# Fitting a minibinder to an MmcQ/YjbR family protein

A tyrosine on a loop is the landmark of this site, offering both an aromatic ring to lean against and a backbone to hydrogen-bond with. It belongs to the target, an MmcQ/YjbR family DNA-binding protein from Bacteroidota.

Target sequence: MTQDEAISYCESLPQSEASFPFDETTLVFKVANKLFAIFGINGENRMTLKFDPDELEQLKESEACITRTRYLSARHWASVTINELDNTHTGFAWINDSYNLVILTLPKKIQSNYPLLS

Starting minibinder, 64 residues: LEELARAEGLPPPFALFILEMAFEAEERGLPPAETVLADFDEETREALKRLYPIYRRRRRAAQQ

This is the structural model for those sequences.
């Protein structure tokens, strides 16, 4: 997986909104006005995603590509070094998980406007 | 407001972006405004909570 492929995938997701809120090097994706993906595009080759906390605990031990992030809850958020992914399928699956986890934080009556990714 | 964000240890552009997300959530009622800050670690969340009343007041004044 390349960073450009990950960015393009995030852009393709339903009701995804992209912006550069800080500067020209930090690309942020939101759905329902909540963060689901953050890319540092100035040489970092990383993406920051939301994870299930039990799964993230296991991934931090087993996956070299998973690193800690700043300001976000370390229990739910981590950075992925994209060029250290063993498998591109895993990278797309983690983006899907992040998007879905964000949707699941919404009130149920609102969730119907944002179908979960399969 | 930028000076206050720096005093809290937050980069001002980061703080302003998150405070605007919280403001939009409060104004629209979607997502619930409390969920916006839940994504952040405790130190960051508490800093943003201290800044938000100031941001909200300025933001509403600017709407007039």
């Amino acid at each position: 997986m390349t960073q450009d492929e990950a960015i393009s995938y995030c852009e393709s997701l339903p009701q995804s909104e992209a912006s550069f809120p800080f500067d020209e090097t930090t690309l942020v994706f939101k759905v329902a006005n909540k963060l689901f993906a953050i890319f540092g595009i100035n040489g970092e080759n990383r993406m920051t995603l939301k994870f299930d906390p039990d799964e993230l605990e296991q991934l931090k031990e087993s996956e070299a590509c998973i690193t800690r992030t700043r300001y976000l809850s370390a229990r739910h958020w981590a950075s992925v070094t994209i060029n250290e992914l063993d498998n591109t399928h895993t990278g797309f699956a983690w983006i899907n998980d992040s998007y879905n986890l964000v949707i699941l934080t919404l009130p149920k009556k609102i969730q119907s406007n944002y179908p979960l990714l399969s | 407001l930028e000076e206050l964000a720096r005093a809290e240890g937050l980069p001002p552009p980061f703080a302003l972006f998150i405070l605007e997300m919280a403001f939009e959530a409060e104004e629209r009622g979607l997502p619930p405004a409390e969920t916006v800050l839940a994504d952040f670690d405790e130190e960051t969340r508490e800093a943003l909570k201290r800044l938000y009343p100031i941001y909200r007041r300025r933001r509403r004044a600017a709407q007039q």

All structures and binding outcomes here are computer predictions, not measurements.

Initially, binder Leu10, Pro11, Phe14, Asp41 and Thr44 gather around that tyrosine, target Tyr71. The binder's helix 2 runs from target Phe22 toward Asn33, while helix 3 faces target Lys34 and Lys50. Every substitution is in the binder, and each design is built from and compared with the current lead, the best design so far.

## The aromatic patch and its neighbors

Design 1. What happens with the loop substitutions Leu10→Ala and Phe40→Ile?

Prediction: The pair is computed to be unfavorable, so the starting design remains the current lead. Leu10 originally rests against target Tyr71, and Phe40 against target Leu72. Smaller side chains may cover this loop less well, but neither new residue can be placed reliably, so the explanation is tentative.

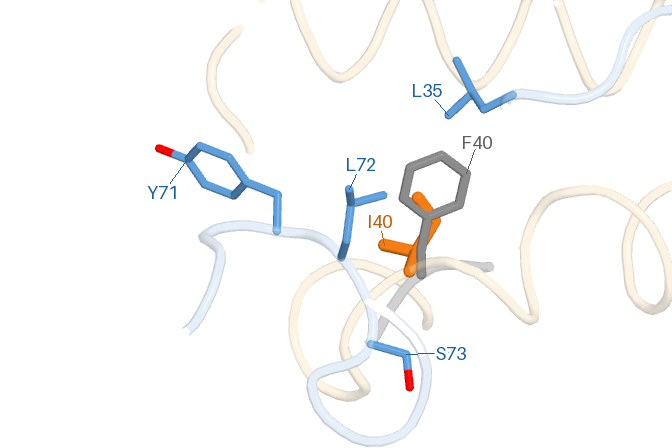
Phe40→Ile, with the old side chain in gray, the new one in orange, and target Leu35, Tyr71, Leu72 and Ser73 in blue. Here and below, any dashes link polar atoms that lie close in one sampled model; only those that persist from model to model count as bonds in the text.

Design 2. How does the binder fare with Phe17→Tyr in helix 2 and Thr35→Asn in helix 3?

Prediction: This combination is computed to be favorable and becomes the current lead. Tyr17 keeps the ring's contacts with target Pro21, Phe22 and Val28, leaves target Leu35, and hydrogen-bonds to target Lys30. Asn35 preserves the backbone hydrogen bond to target Lys34. Some contacts disappear, including the hydrogen bond from binder Asp39 to target Trp77. A hydroxyl suits a neighboring lysine, but either substitution could account for the gain.

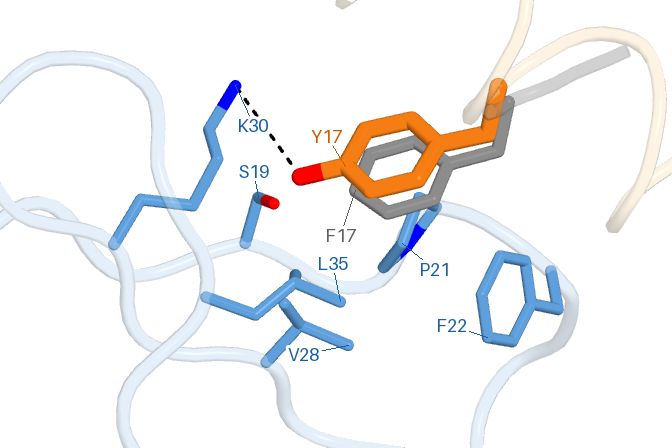
Phe17→Tyr among target Pro21, Phe22, Val28, Lys30 and Leu35.

Design 3. What follows from Phe14→Leu in helix 2 together with Asn35→Ile?

Prediction: The computed effect is unfavorable, and neither is kept. Leu14 still touches target Phe22 and Tyr71, while Ile35 retains the backbone bond and adds nonpolar contact with target Lys34 and Pro107. However, binder Tyr17 loses its hydrogen bond, and binder Met21 leaves target Lys30 and Lys34. A ring may fit between the target's aromatics better than leucine, or isoleucine may shift the binder.

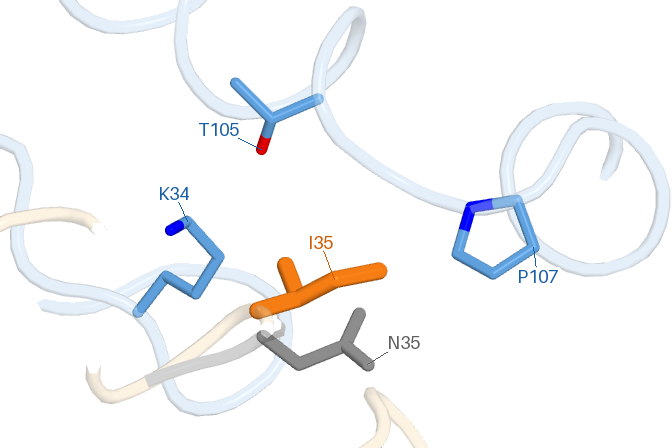
Asn35→Ile beside target Lys34, Thr105 and Pro107.

Design 4. What is the effect of Pro13→Ala in helix 2, with Phe40→Leu and Asp41→Asn in the loop after helix 3?

Prediction: The set is computed to be strongly unfavorable and is dropped. Ala13 still meets target Phe22, and Asn41 keeps the backbone pairing with target Tyr71. Leu40, however, only grazes target Tyr71 and Leu72, where phenylalanine sits snugly. Losing the broad ring is a plausible cause, though removing proline's rigidity or aspartate's charge could contribute.

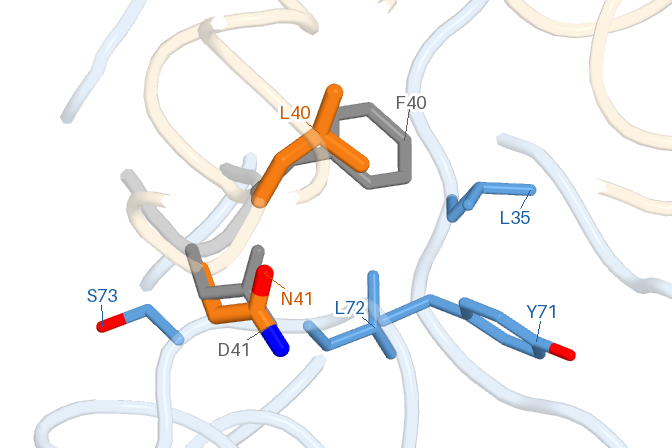
Asp41→Asn and Phe40→Leu near target Tyr71, Leu72 and Ser73.

Design 5. How do Pro11→Ala, in the loop before helix 2, and Ala25→Leu, within that helix, compare with the current lead?

Prediction: They are computed to be unfavorable, and the lead stands. Leu25 reaches target Asn33 and Lys34, whereas alanine only brushes Asn33. Meanwhile, binder positions 10 and 11 lose their hold on target Tyr71, and binder Asp39 loses its salt bridge to target Lys34. The added contact apparently fails to repay these losses.

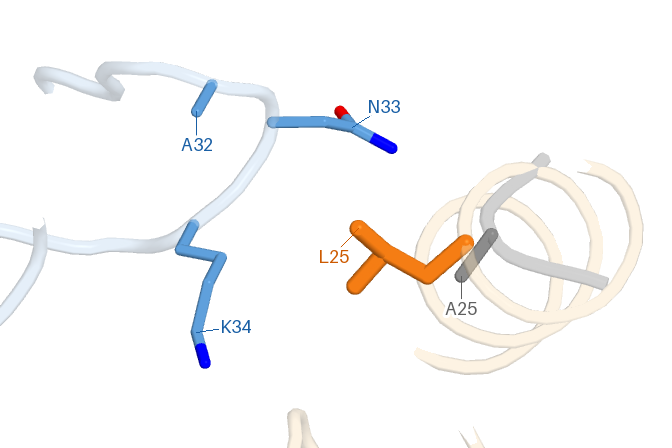
Ala25→Leu next to target Ala32, Asn33 and Lys34.

Design 6. What results from Tyr17→Phe with Asn35→Ala?

Prediction: An unfavorable change is computed, so both are discarded. Phe17 gives up the hydrogen bond to target Lys30 and returns to target Leu35. Ala35 maintains the backbone bond to target Lys34. The missing hydroxyl is the visible loss, but its effect cannot be separated from that of removing the amide at position 35.

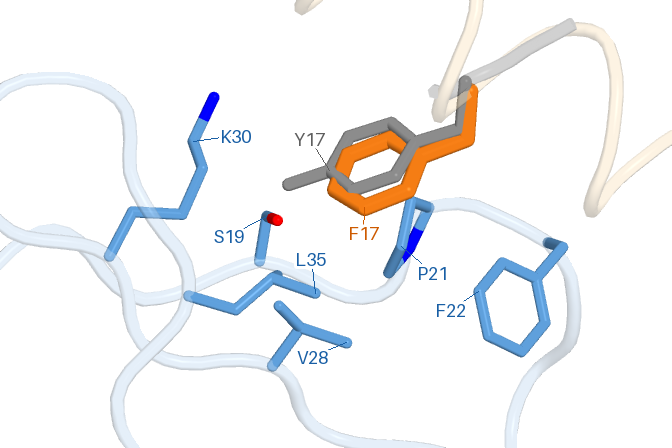
Tyr17→Phe with target Phe22, Val28, Lys30 and Leu35.

Design 7. What if Tyr17→Phe comes with Pro31→Thr, in the loop before helix 3, and Glu42→Asp in helix 4?

Prediction: This set is computed to be favorable and becomes the current lead, with Asn35 retained. Phe17 again trades target Lys30 for Leu35, so the hydroxyl is dispensable in this setting. Thr31 meets target Leu106, where proline has no stable partner, and binder Asn35 gains a hydrogen bond to the backbone of target Thr105. Binder Leu30 moves from target Ile110 to Ala32, while position 42 stays clear of the interface. Replacing proline may let the loop settle and position the Asn35 amide, although no substitution is tested alone.

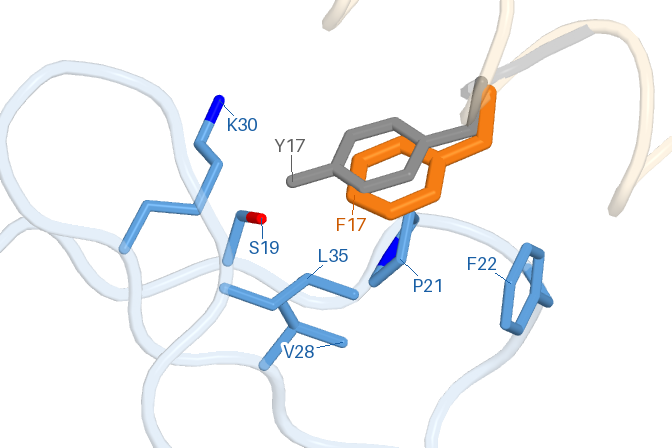
Tyr17→Phe amid target Pro21, Phe22, Val28, Lys30 and Leu35.

## The target's lysines and the face of helix 2

Design 8. What comes of pairing Pro13→Ala with Val36→Asp in helix 3?

Prediction: The pair is computed to be strongly unfavorable and is not adopted. Position 13 skims target Phe22 either way. Asp36 forms a salt bridge with target Lys34, which valine hardly reaches, but binder Asp39 loses its own bridge to that lysine. Binder Asn35 also loses its hydrogen bonds to target Lys34 and Thr105. The new carboxylate seems to compete for a partner already in use.

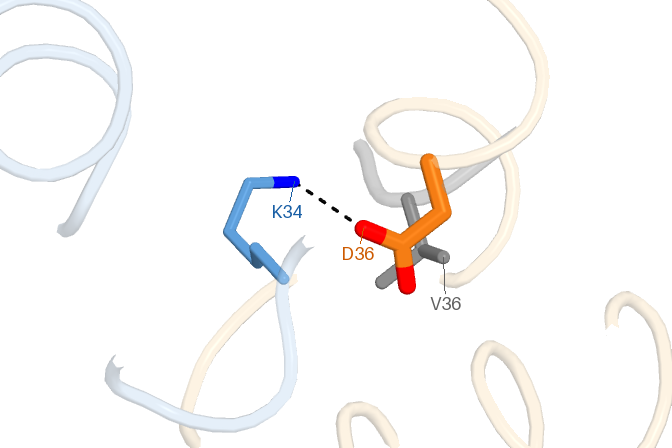
Val36→Asp beside target Lys34.

Design 9. How does the interface respond to Met21→Arg in helix 2 and Leu30→Met in the following loop?

Prediction: The response is computed to be unfavorable, leaving the lead unchanged. Met21 lies against target Lys30, Asn33 and Leu35. Arg21 hydrogen-bonds to that asparagine, but loses the leucine and brings a positive charge close to the lysine. Met30 keeps target Ala32 and adds target Tyr114. Charge repulsion may outweigh this extra reach.

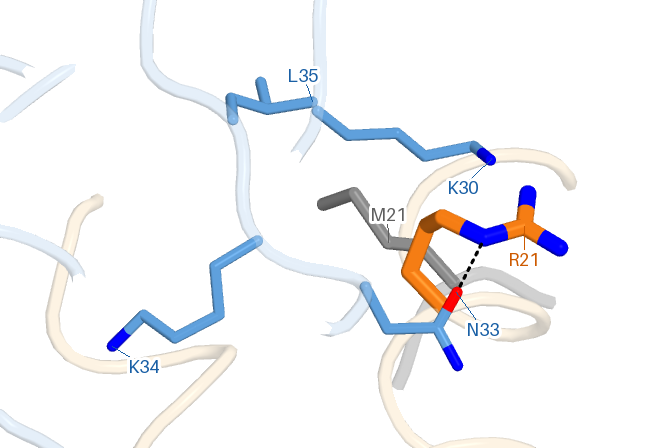
Met21→Arg near target Lys30, Asn33, Lys34 and Leu35.

Design 10. What do Pro13→Lys and Glu24→Gln in helix 2 do alongside Glu46→Ala in helix 4?

Prediction: They are computed to be roughly neutral and are not carried forward. Lys13 makes fuller contact with target Phe22 than proline does and hydrogen-bonds to its backbone. Position 24 remains at the fringe of target Asn33, and position 46 has no lasting partner. The contacts do not explain why the added interaction brings no gain.

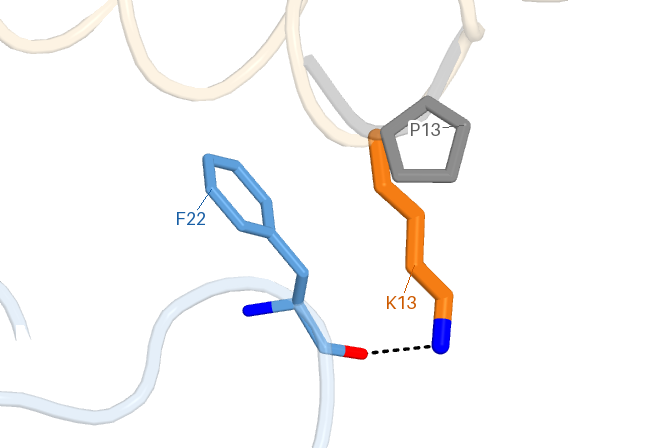
Pro13→Lys beside target Phe22.

Design 11. Where do Met21→Gln and Glu24→Asp leave the design?

Prediction: Computed binding is about the same, and the lead stays. Gln21 loses methionine's contact with target Leu35 but hydrogen-bonds to target Lys30 and Asn33. Asp24, like glutamate, scarcely reaches target Asn33, while binder Arg28 gains a hydrogen bond to it. A neutral amide may roughly make up for the lost nonpolar contact.

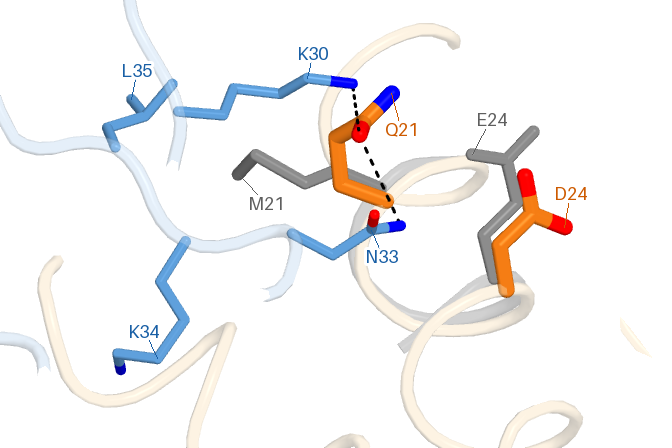
Met21→Gln and Glu24→Asp with target Lys30, Asn33, Lys34 and Leu35.

Design 12. What happens when Pro13→Lys accompanies Leu1→Met at the binder's amino terminus?

Prediction: The computed outcome is favorable, and both enter the current lead. Lys13 lies against target Phe22, which proline only brushes. Position 1 has no stable target contact before or after, and binder Thr44 leaves target Tyr71. Lysine's long hydrocarbon stem could usefully cover the Phe22 ring, but the neutral result of design 10 cautions against crediting it alone.

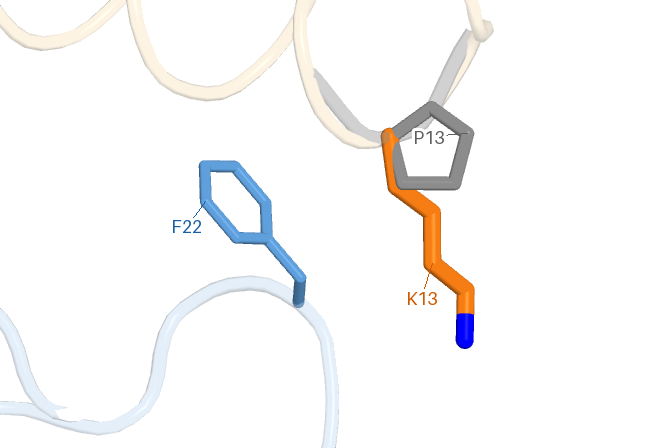
Pro13→Lys and the neighboring target Phe22.

Design 13. What is expected from Glu24→Tyr and Ala25→Arg, adjacent in helix 2?

Prediction: Together they are computed to be strongly unfavorable, and neither is retained. Both larger residues now press against target Asn33, and Arg25 also touches target Lys34 and hydrogen-bonds to the backbone of target Ala32. In exchange, binder Met21 loses its backbone bond to target Asn33, and binder Phe17 and Leu30 leave target Leu35 and Ala32, respectively. The bulk may displace the helix, and arginine's charge may sit poorly beside a lysine.

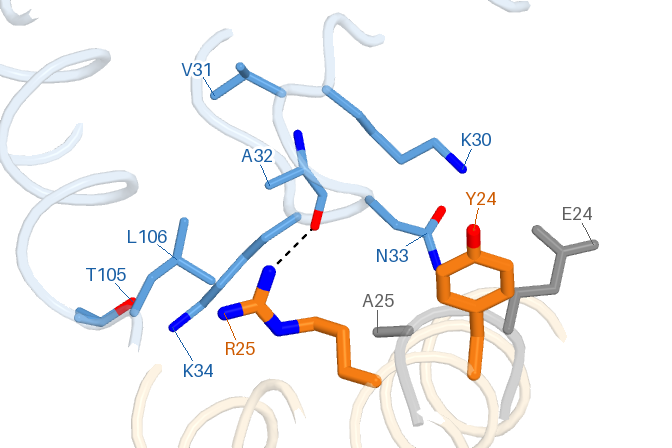
Ala25→Arg and Glu24→Tyr near target Lys30, Ala32, Asn33 and Lys34.

Design 14. How do Met21→Tyr and Thr31→Trp fare?

Prediction: A large unfavorable change is computed, so the lead holds. Tyr21 hydrogen-bonds to the target backbone from Asn33 to Leu35. Trp31 keeps target Leu106 and spreads across target Ala32, Asn33 and Lys34. Yet binder Asn35 loses its bond to target Thr105, and binder Asp39 its salt bridge to target Lys34. As in design 8, new contacts around this lysine appear to disrupt more valuable ones.

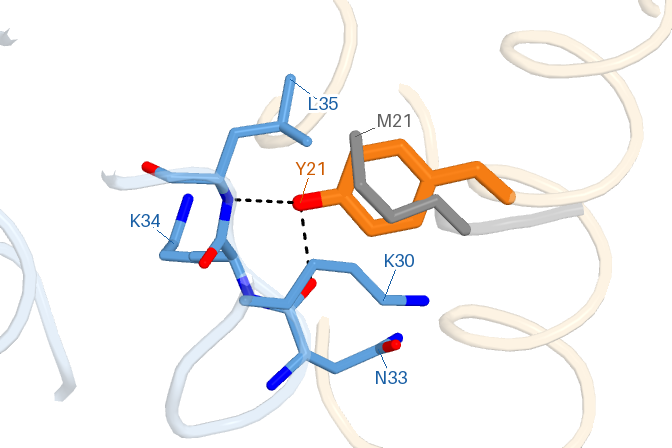
Met21→Tyr alongside target Lys30, Asn33, Lys34 and Leu35.

## The target's Tyr71 and Phe22 loops

Design 15. What follows from Pro11→Val combined with Asp39→Ile in helix 3?

Prediction: This design is computed to be strongly unfavorable and is set aside. Val11 loses proline's contact with target Tyr71. Ile39 keeps the backbone pairing with target Ser73 and touches target Leu35, Leu72 and Trp77, but cannot replace aspartate's salt bridges to target Lys34 and Lys50. Removing their counter-charge is probably costly, though the lost proline may share the blame.

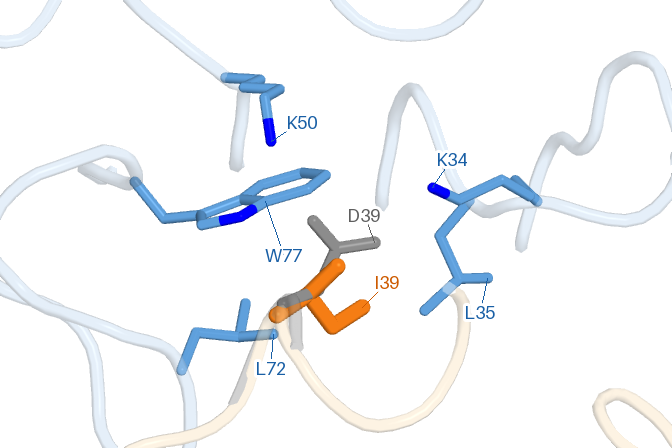
Asp39→Ile among target Lys34, Leu35, Lys50, Leu72 and Trp77.

Design 16. What is the combined effect of Lys13→Trp, Glu24→Ser and Phe40→Ile?

Prediction: It is computed to be unfavorable, and the lead is unchanged. Trp13 contacts target Phe22 as lysine does, and Ser24 gains a hydrogen bond to target Asn33. Ile40 makes only glancing contact with target Tyr71 and Leu72, which phenylalanine covers. Together with designs 1 and 4, this suggests that position 40 prefers its ring to a smaller aliphatic group, although each case includes other substitutions.

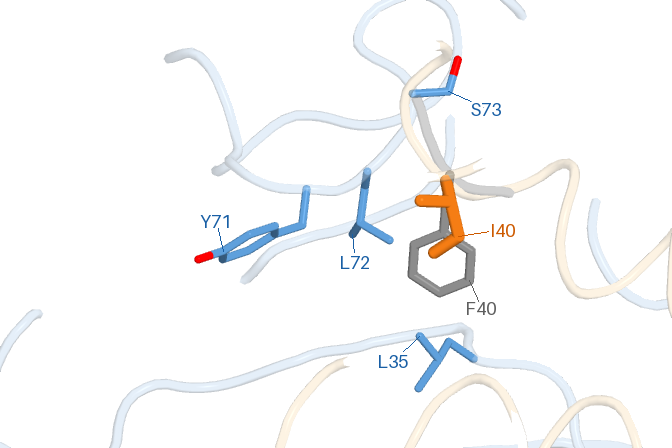
Phe40→Ile near target Leu35, Tyr71, Leu72 and Ser73.

Design 17. What happens with Lys13→Pro and Leu16→Glu, both in helix 2?

Prediction: The pair is computed to make little difference, so the lead is kept. Pro13 returns to a marginal contact with target Phe22, and neither residue at position 16 engages the target steadily. Any advantage of Lys13 may therefore be modest, or offset by Glu16 in a way the contacts do not reveal.

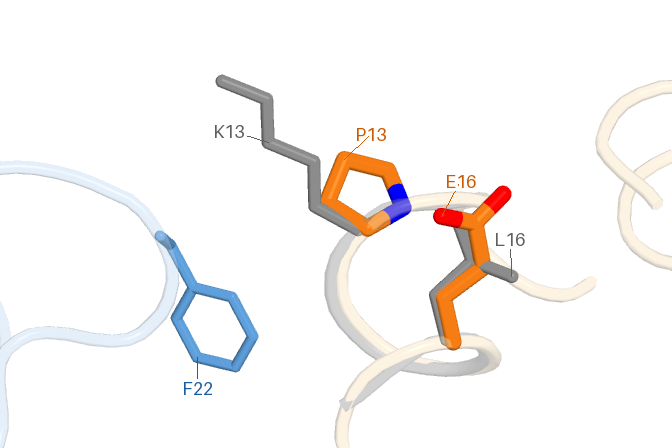
Lys13→Pro and Leu16→Glu with target Phe22.

## The whole interface

The best design overall is design 12, with a confidently modelled interface and predicted binding far better than at the start. It carries Leu1→Met, Pro13→Lys, Pro31→Thr, Thr35→Asn and Glu42→Asp.

Final sequence: MEELARAEGLPPKFALFILEMAFEAEERGLTPAENVLADFDDETREALKRLYPIYRRRRRAAQQ

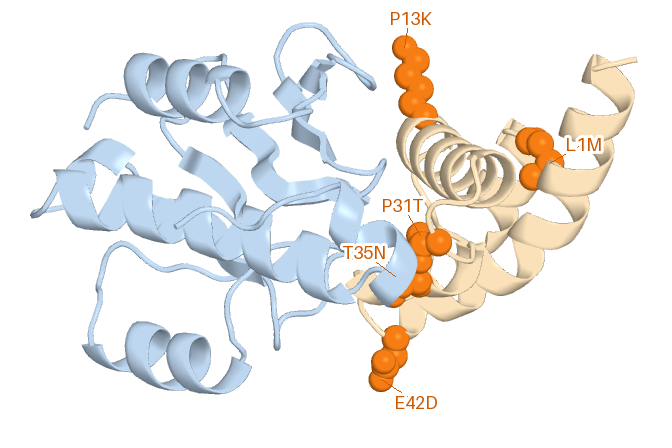
The final complex, with the target in pale blue, the binder in pale orange, and side chains that differ from the start as orange spheres.

Because substitutions come in groups, preferences at single positions are inferences. Around the target's aromatic loops, the predictions favor rings: binder Phe14 between target Phe22 and Tyr71, binder Phe17 over target Pro21, Phe22 and Val28, and binder Phe40 against target Tyr71 and Leu72. Binder Pro11 and the backbone of Asp41 complete the hold on the tyrosine. Position 17 also accepts tyrosine, and position 13 accepts lysine or proline.

Near the target's lysines, the predictions favor a carboxylate at binder position 39, bridging target Lys34 and Lys50, and a flexible, uncharged side chain such as methionine or glutamine at position 21. Compact polar residues, binder Thr31 and Asn35, suit the edge at target Leu106 and Thr105.

The predictions disfavor designs that shrink binder Phe40, replace Pro11, put a positive charge at position 21, add a competing acid at 36, or crowd positions 21, 25 and 31 with bulk. Against this target, added contacts tend to be computed as unfavorable when they cost binder Asp39 its salt bridge to target Lys34.